The target is bacterial ribonuclease HII.

Target sequence: MPDFSLELGHSGLIVGVDEAGRGPWAGPVVAGAAILNAATLSESLAKGLDDSKKLKAPKREALLAVLEQSDAVLGLGIASAEEIDELNILQATLLAMERAVANLGVRPDFALIDGNRLPKNLPCPAEAIVKGDGRSLSIAAASIVAKVSRDRMMADLDRTYPGYGWSANAGYGTKAHQEGLKALGVTPQHRKSFAPIRKILSLEES

Starting minibinder: MPRKFKLTPHYAIYLLVFFARQIRKKGPSRRNRRAALRAGERVLEESGLSRRQKRELRRIFRPILREIFRRR

This is the structural model for those sequences.
Amino acid sequence: MPDFSLELGHSGLIVGVDEAGRGPWAGPVVAGAAILNAATLSESLAKGLDDSKKLKAPKREALLAVLEQSDAVLGLGIASAEEIDELNILQATLLAMERAVANLGVRPDFALIDGNRLPKNLPCPAEAIVKGDGRSLSIAAASIVAKVSRDRMMADLDRTYPGYGWSANAGYGTKAHQEGLKALGVTPQHRKSFAPIRKILSLEES
Amino acid sequence: MPRKFKLTPHYAIYLLVFFARQIRKKGPSRRNRRAALRAGERVLEESGLSRRQKRELRRIFRPILREIFRRR
Repeated sequence: MPDFSLELGHSGLIVGVDEAGRGPWAGPVVAGAAILNAATLSESLAKGLDDSKKLKAPKREALLAVLEQSDAVLGLGIASAEEIDELNILQATLLAMERAVANLGVRPDFALIDGNRLPKNLPCPAEAIVKGDGRSLSIAAASIVAKVSRDRMMADLDRTYPGYGWSANAGYGTKAHQEGLKALGVTPQHRKSFAPIRKILSLEES
Repeated sequence: MPRKFKLTPHYAIYLLVFFARQIRKKGPSRRNRRAALRAGERVLEESGLSRRQKRELRRIFRPILREIFRRR
């Protein structure tokens, strides 16, 4: 159950950071950043963040709307499929996190970063929090920002590249995505460095 | 003729609107609208969009900012 205990260990503006979209075969990796105000965080928002891992998409969208209406400060960062291919998924994820913090519009005093790796270019000290979305309310909020935003981006991409099921599968390697790849081939939004996509591209060459 | 993949502007639009709403929370004012325009320029420069795409997004973004900041 996430709470504020990790945030309370630090002074000032404490940002939580989390990503969405490391596993999909297509689309960007997206990072969210959130600074919450413990004095004004509503019970309904705190409870919603507590349950966020179990939420279906409409409830996650409702939760983001509540966050956007609150005095939370939110940031968002994106790394494209091309950047994932140029760097790798780990480094592109860290780049998205740096961008999310840079896009907050304020300088945080400390960052709680989901996972076991820290971005190199943060404006403040940071700590990696393994499974942080279950431990920090700020990271849980950041996870909602990232997940909802990425799902919306994938739904938009589905309209541009129909036939892969991205509005439902968010770019994950579902049966529908695999059938789309077989029928339509690889798009510029596919992560060409990912094994399933590399395999398709190598078969097309032979 | 080689065709480079160009980023679609939907990422940039999403970021611009998202960021403008963050700045609006400080209050609907001319100062905050100008701050949103400056933040939007930073997002466009970081996005990797072409000069043409940035120009087109600037043209459509001003009415969006005006509407976001008018809502009071």

All structures and outcomes here are computational predictions, judged at the binding interface rather than measured.

## Round 1: Y14W

With Y14W, the binder is likely looser than the starting design, which is our reference (the best design so far). Y14 sits on the binder's first helix, where it rests against target residues L76, S149, R152 and M153 and forms hydrogen bonds to S149 and R152.

The tryptophan variant cannot be placed on the target with confidence, so its contacts are unknown. A reasonable inference is that the larger ring, which lacks tyrosine's hydroxyl, cannot reproduce that mix of packing and hydrogen bonding. Y14 stays.

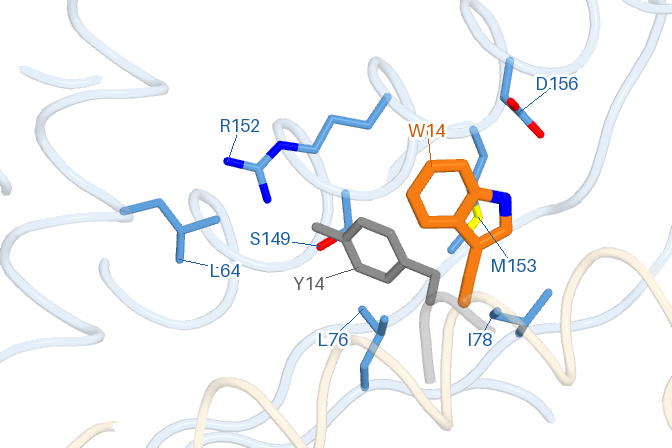
Y14W, with the old side chain in gray, the new one in orange, and target residues including L76, S149, R152 and M153 in blue. The close-ups each come from a single predicted structure, whose polar contacts are dashed; a bond that most other predictions lack is treated as absent in the text.

## Round 2: F18G

The F18G substitution is predicted to reduce affinity for the target sharply. One helical turn beyond Y14, the binder's F18 lays its ring against the target's L74, G75 and L76, on a strand, and V145, on a helix.

Glycine has no side chain to cover this nonpolar patch, and it also tends to destabilize helices. Either effect could contribute, though the variant yields no reliable pose to inspect. The reference keeps F18.

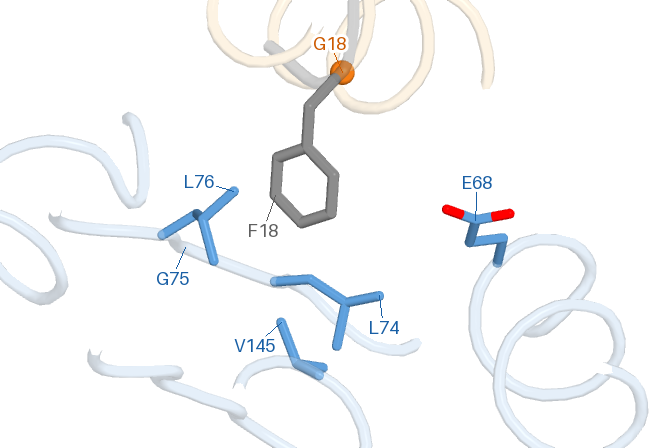
F18G, with the variant laid onto the reference pose beside target residues L74, G75, L76 and V145.

## Round 3: F18Y

The F18Y variant's affinity is estimated to be lower than that of the reference, though the loss is smaller than with glycine. Tyrosine retains the ring that meets the target's L74, G75, L76 and V145, adding only a hydroxyl at its tip.

How this variant sits is uncertain. The hydroxyl may crowd the patch, or it may have to shed water without finding a hydrogen bond partner in return. The substitution is dropped.

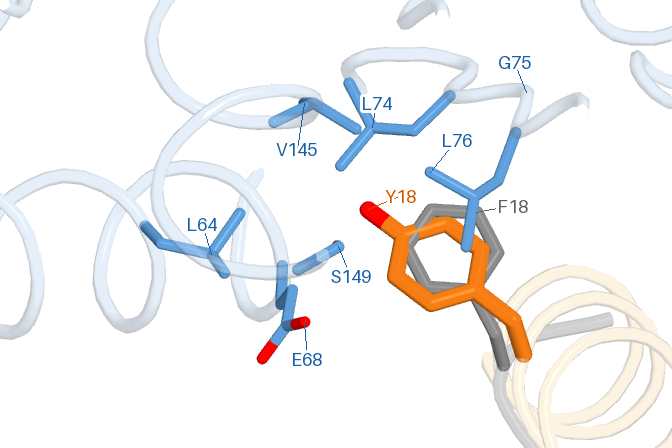
F18Y among target residues including L74, G75, L76 and V145.

## Round 4: Y14N

With Y14N, the binder likely ranks far below the reference. Asparagine can form hydrogen bonds, but it is much shorter than tyrosine and has no ring to set against the target's L76 and M153.

No dependable pose emerges. Probably the small amide cannot span the gap that tyrosine fills, and asparagine's poor fit in helices may add to the cost. Y14 is retained.

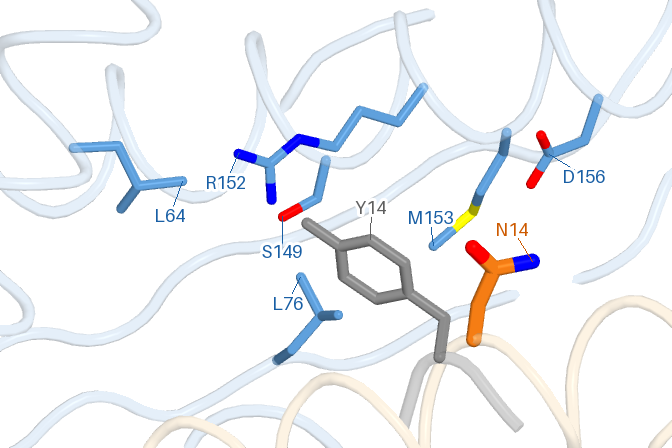
Y14N, with target residues including L76, S149, R152 and M153.

## Round 5: K26S

K26S probably leaves the binder holding the target about as tightly as before. K26 lies toward the end of the binder's first helix and makes no lasting contact with the target, and neither does serine. Trading a long, positive side chain for a small, neutral one seems to matter little here, and the reference is unchanged.

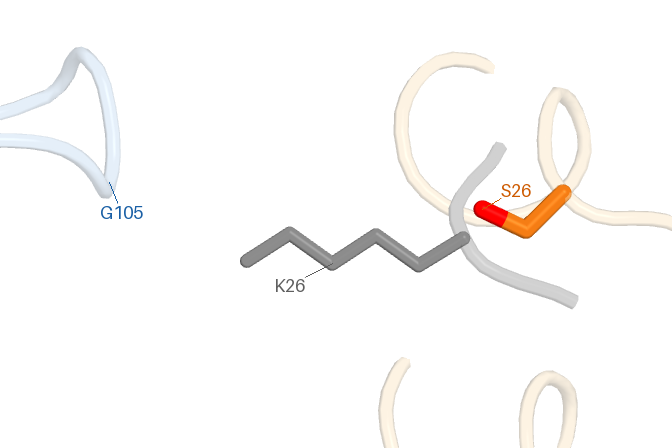
K26S, shown with target residue G105.

## Round 6: Y14Q

Y14Q gives a binder that is likely looser than the reference. Glutamine is one carbon longer than asparagine and more comfortable in a helix, which might explain why the loss is milder than with Y14N.

It still lacks the broad, flat surface that tyrosine offers the target's L76, R152 and M153, although the variant's placement is too uncertain to say which contacts survive. Tyrosine stays.

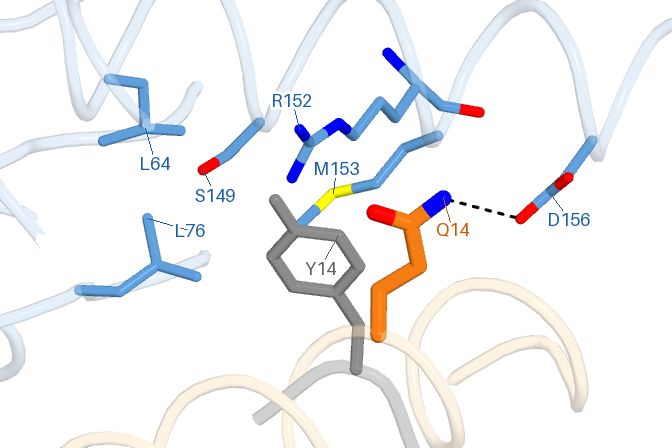
Y14Q near target residues including L76, S149, R152 and M153.

## Round 7: F18Q

The F18Q substitution is expected to weaken affinity greatly. It puts a flexible, polar amide where the binder's phenylalanine covers the target's L74, G75, L76 and V145, and the prediction does not settle on a trustworthy arrangement.

Taken with glycine and tyrosine, this suggests that the patch prefers a large, wholly nonpolar side chain. Adding a hydroxyl to the ring is costly, and losing the ring is costlier. F18 remains.

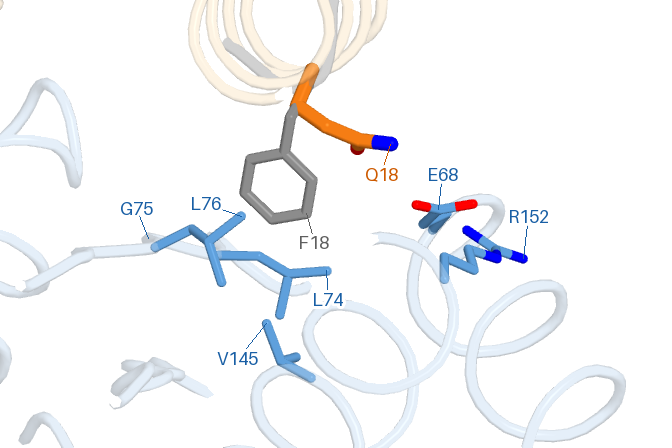
F18Q, with the variant laid onto the reference pose near target residues L74, G75, L76 and V145.

## Round 8: R42Y

The R42Y variant's estimated affinity is close to that of the reference. R42, on the binder's second helix, only grazes the target's A102 and N103, and tyrosine finds no consistent contact at all. There is apparently little to lose at this position and nothing for the ring to gain, so the substitution is not kept.

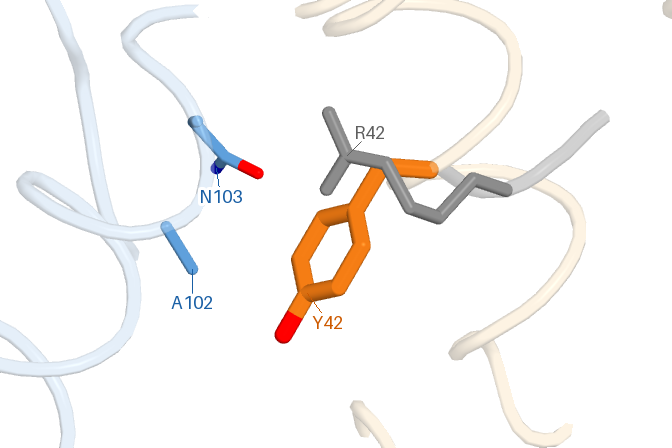
R42Y, with target residues A102 and N103.

## Round 9: F5Q

With F5Q, the binder likely ranks far above the reference. F5 sits in the loop ahead of the binder's first helix and has no stable contact with the target, whereas Q5 packs against the target's R99.

Other binder residues gain contacts too. K6 makes a hydrogen bond from its backbone to the target's S80 and leans against E83, while K25 adds a hydrogen bond to the backbone of the target's L67. Replacing an unused hydrophobic ring with a polar side chain may let the loop settle onto this charged surface, so the benefit could extend well beyond position 5. The F5Q variant becomes the reference.

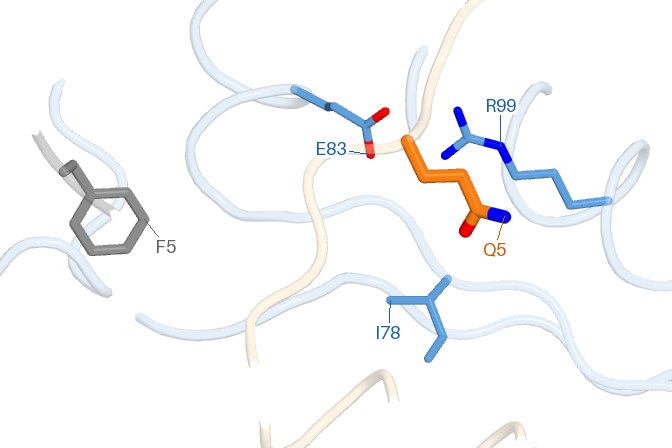
F5Q, with the old binder laid onto the new pose beside target residues I78, E83 and R99.

## Round 10: Y11E

Y11E probably leaves the binder gripping the target less tightly. In the reference, Y11 on the first helix touches the target's P28, I78, S80, M153 and L157 and forms a hydrogen bond to Q189. Glutamate keeps only the packing with P28, I78 and S80.

The pose also shifts. Binder K25 gains a salt bridge to target E68 and contact with Q69 but loses its bond to the L67 backbone, and binder K26 bonds to the backbone of target A72. Meanwhile, binder K6 comes away from target E82, and binder F18 from target G75. The gains apparently fail to cover the losses, and the reference keeps Y11.

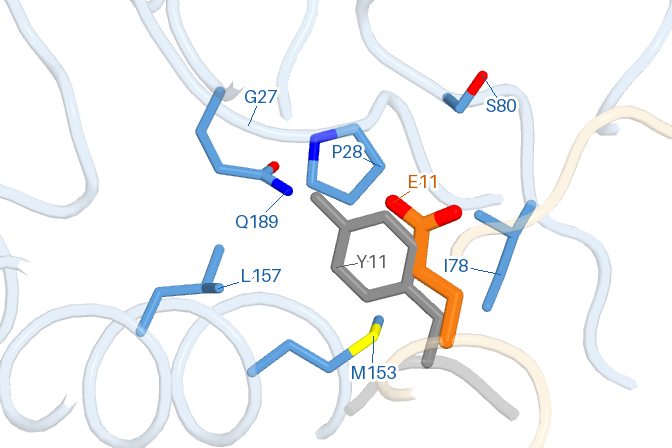
Y11E, with target residues including P28, I78, S80, M153, L157 and Q189.

## Round 11: K25W

The K25W binder is likely looser than the reference. Near the end of the binder's first helix, K25 lies against the target's E68 and donates hydrogen bonds to the backbone of L67, S70 and A72. Tryptophan replaces all of this with packing on the target's Q69.

Lysine's flexible chain and charged tip suit a cluster of backbone carbonyls where a helix gives way to a loop. A rigid indole presumably cannot serve them in the same way, and K25 stays.

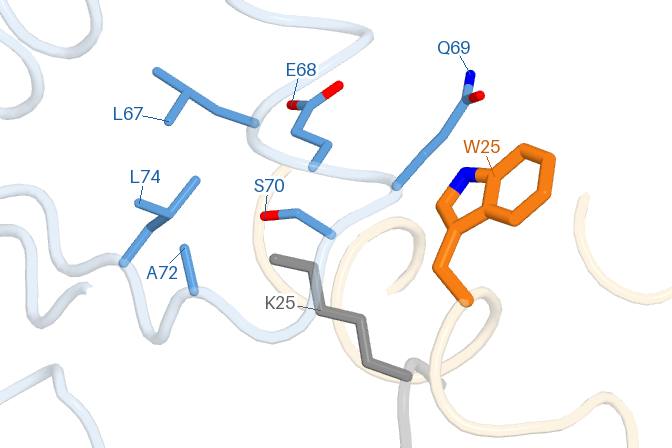
K25W beside target residues L67, E68, Q69, S70 and A72.

## Round 12: F19I

The F19I substitution is predicted to enhance affinity for the target. Position 19 is on the binder's first helix, and both phenylalanine and isoleucine rest against the target's N103.

The contacts therefore do not explain the gain, although the more compact side chain may simply fit better. F19I joins F5Q in the new reference.

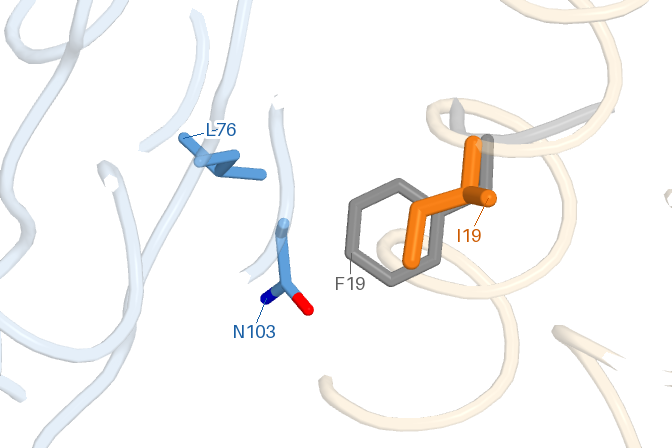
F19I, with target residues L76 and N103.

## Round 13: Y14Q

Made in the current reference, Y14Q brings the estimated affinity far lower. This time the glutamine's contacts can be read. It packs against the target's R152 and M153 and forms hydrogen bonds to the R152 backbone and to D156. Elsewhere, the backbone of binder R3 gains a hydrogen bond to target R99.

What disappears is tyrosine's contact with the target's L76 and S149, including the hydrogen bond to S149. New polar contacts seem a poor trade for a ring that bridges the target's strand and helix. Y14 stays.

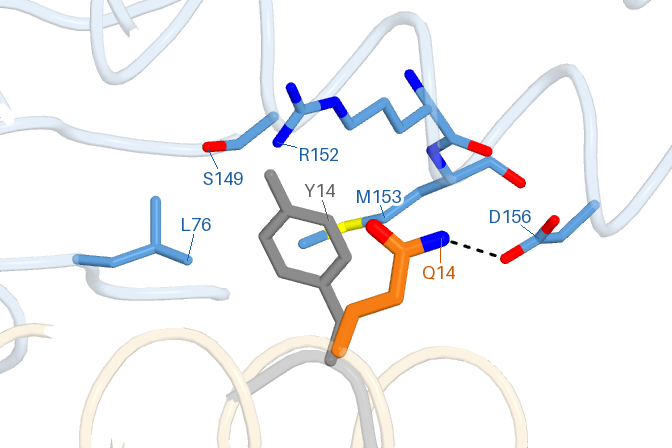
Y14Q, with target residues L76, S149, R152, M153 and D156.

## Round 14: Y11E

With Y11E added alongside F5Q and F19I, the binder likely ranks above the reference. The local change matches round 10: glutamate keeps the target's P28, I78 and S80 and gives up M153, L157 and the hydrogen bond to Q189. Here, however, the shift in pose and the losses elsewhere do not recur.

The two backgrounds differ only by F19I, so isoleucine may help the binder stay seated when the tyrosine goes. The contacts do not show why glutamate then does better, but the reversal illustrates how a substitution's effect can depend on a residue two helical turns away. Y11E is carried into the reference.

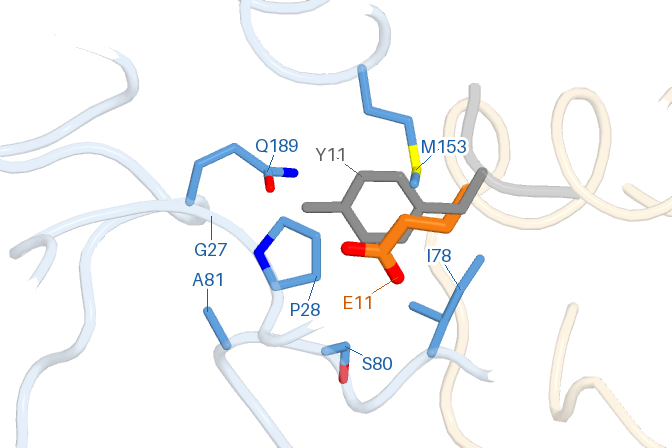
Y11E among target residues including P28, I78, S80, M153 and Q189.

## Round 15: I13L

I13L probably leaves binding about as tight as in the reference. Although position 13 is next to Y14 on the binder's first helix, neither isoleucine nor leucine keeps up any contact with the target. Neighbors in a helix point in quite different directions, which may be why this conservative swap goes unnoticed. I13 is retained.

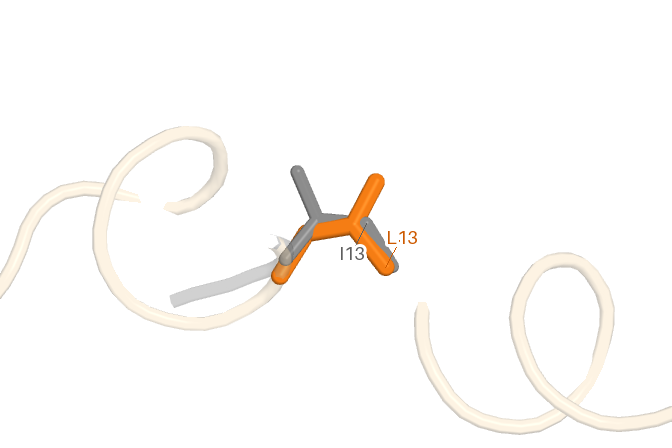
I13L, with no target residue close enough to be drawn.

## Round 16: E45D

The E45D binder is likely on par with the reference. Position 45 is on the binder's second helix, and neither side chain steadily engages the target. Aspartate preserves the negative charge while trimming one carbon, which apparently changes little. The reference stands.

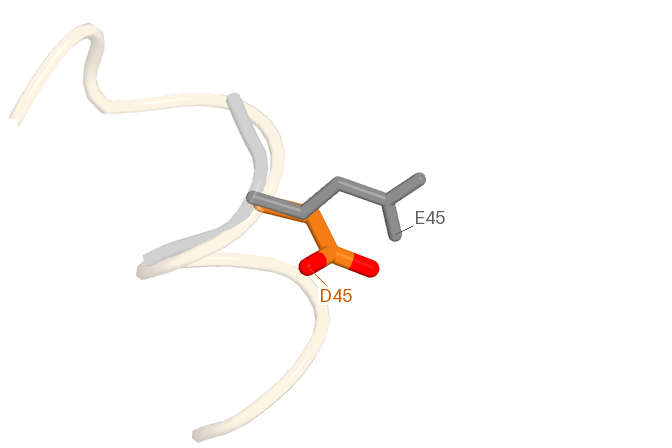
E45D, with no target residue near enough to appear.

## What this target wants

The best design overall is the round 14 variant, which carries F5Q, Y11E and F19I and is predicted to bind far better than the start.

Final minibinder: MPRKQKLTPHEAIYLLVFIARQIRKKGPSRRNRRAALRAGERVLEESGLSRRQKRELRRIFRPILREIFRRR

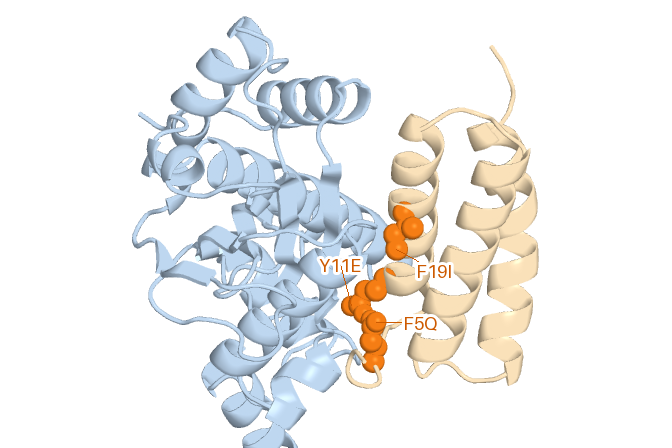
The whole final complex, with the target in pale blue, the binder in pale orange, and the side chains that differ from the start as orange spheres.

The predictions favor a helix anchored by aromatic residues at binder positions 14 and 18. Position 14 does best as tyrosine, which packs on the target's L76 and M153 while forming hydrogen bonds to S149 and R152. Position 18 does best as phenylalanine, covering the target's L74 to L76 and V145. Further along, lysine at position 25 suits the target backbone at L67, S70 and A72. Binder residues L7, H10, L15 and Q22 also make contact, but their preferences are untested.

Around this core, the predictions favor glutamine over phenylalanine at position 5, against the target's R99. In the final design, the neighboring binder residue K6 forms salt bridges with the target's E82 and E86. Isoleucine is preferred at position 19, beside the target's N103, and glutamate at position 11 is favored only with that isoleucine present.

The changes to avoid, on these predictions, are tryptophan or an amide at position 14, loss of the ring or added polarity at 18, and a bulky aromatic in place of lysine at 25. The substitutions tried at binder positions 13, 26, 42 and 45, which have little or no contact with the target, are expected to make little difference.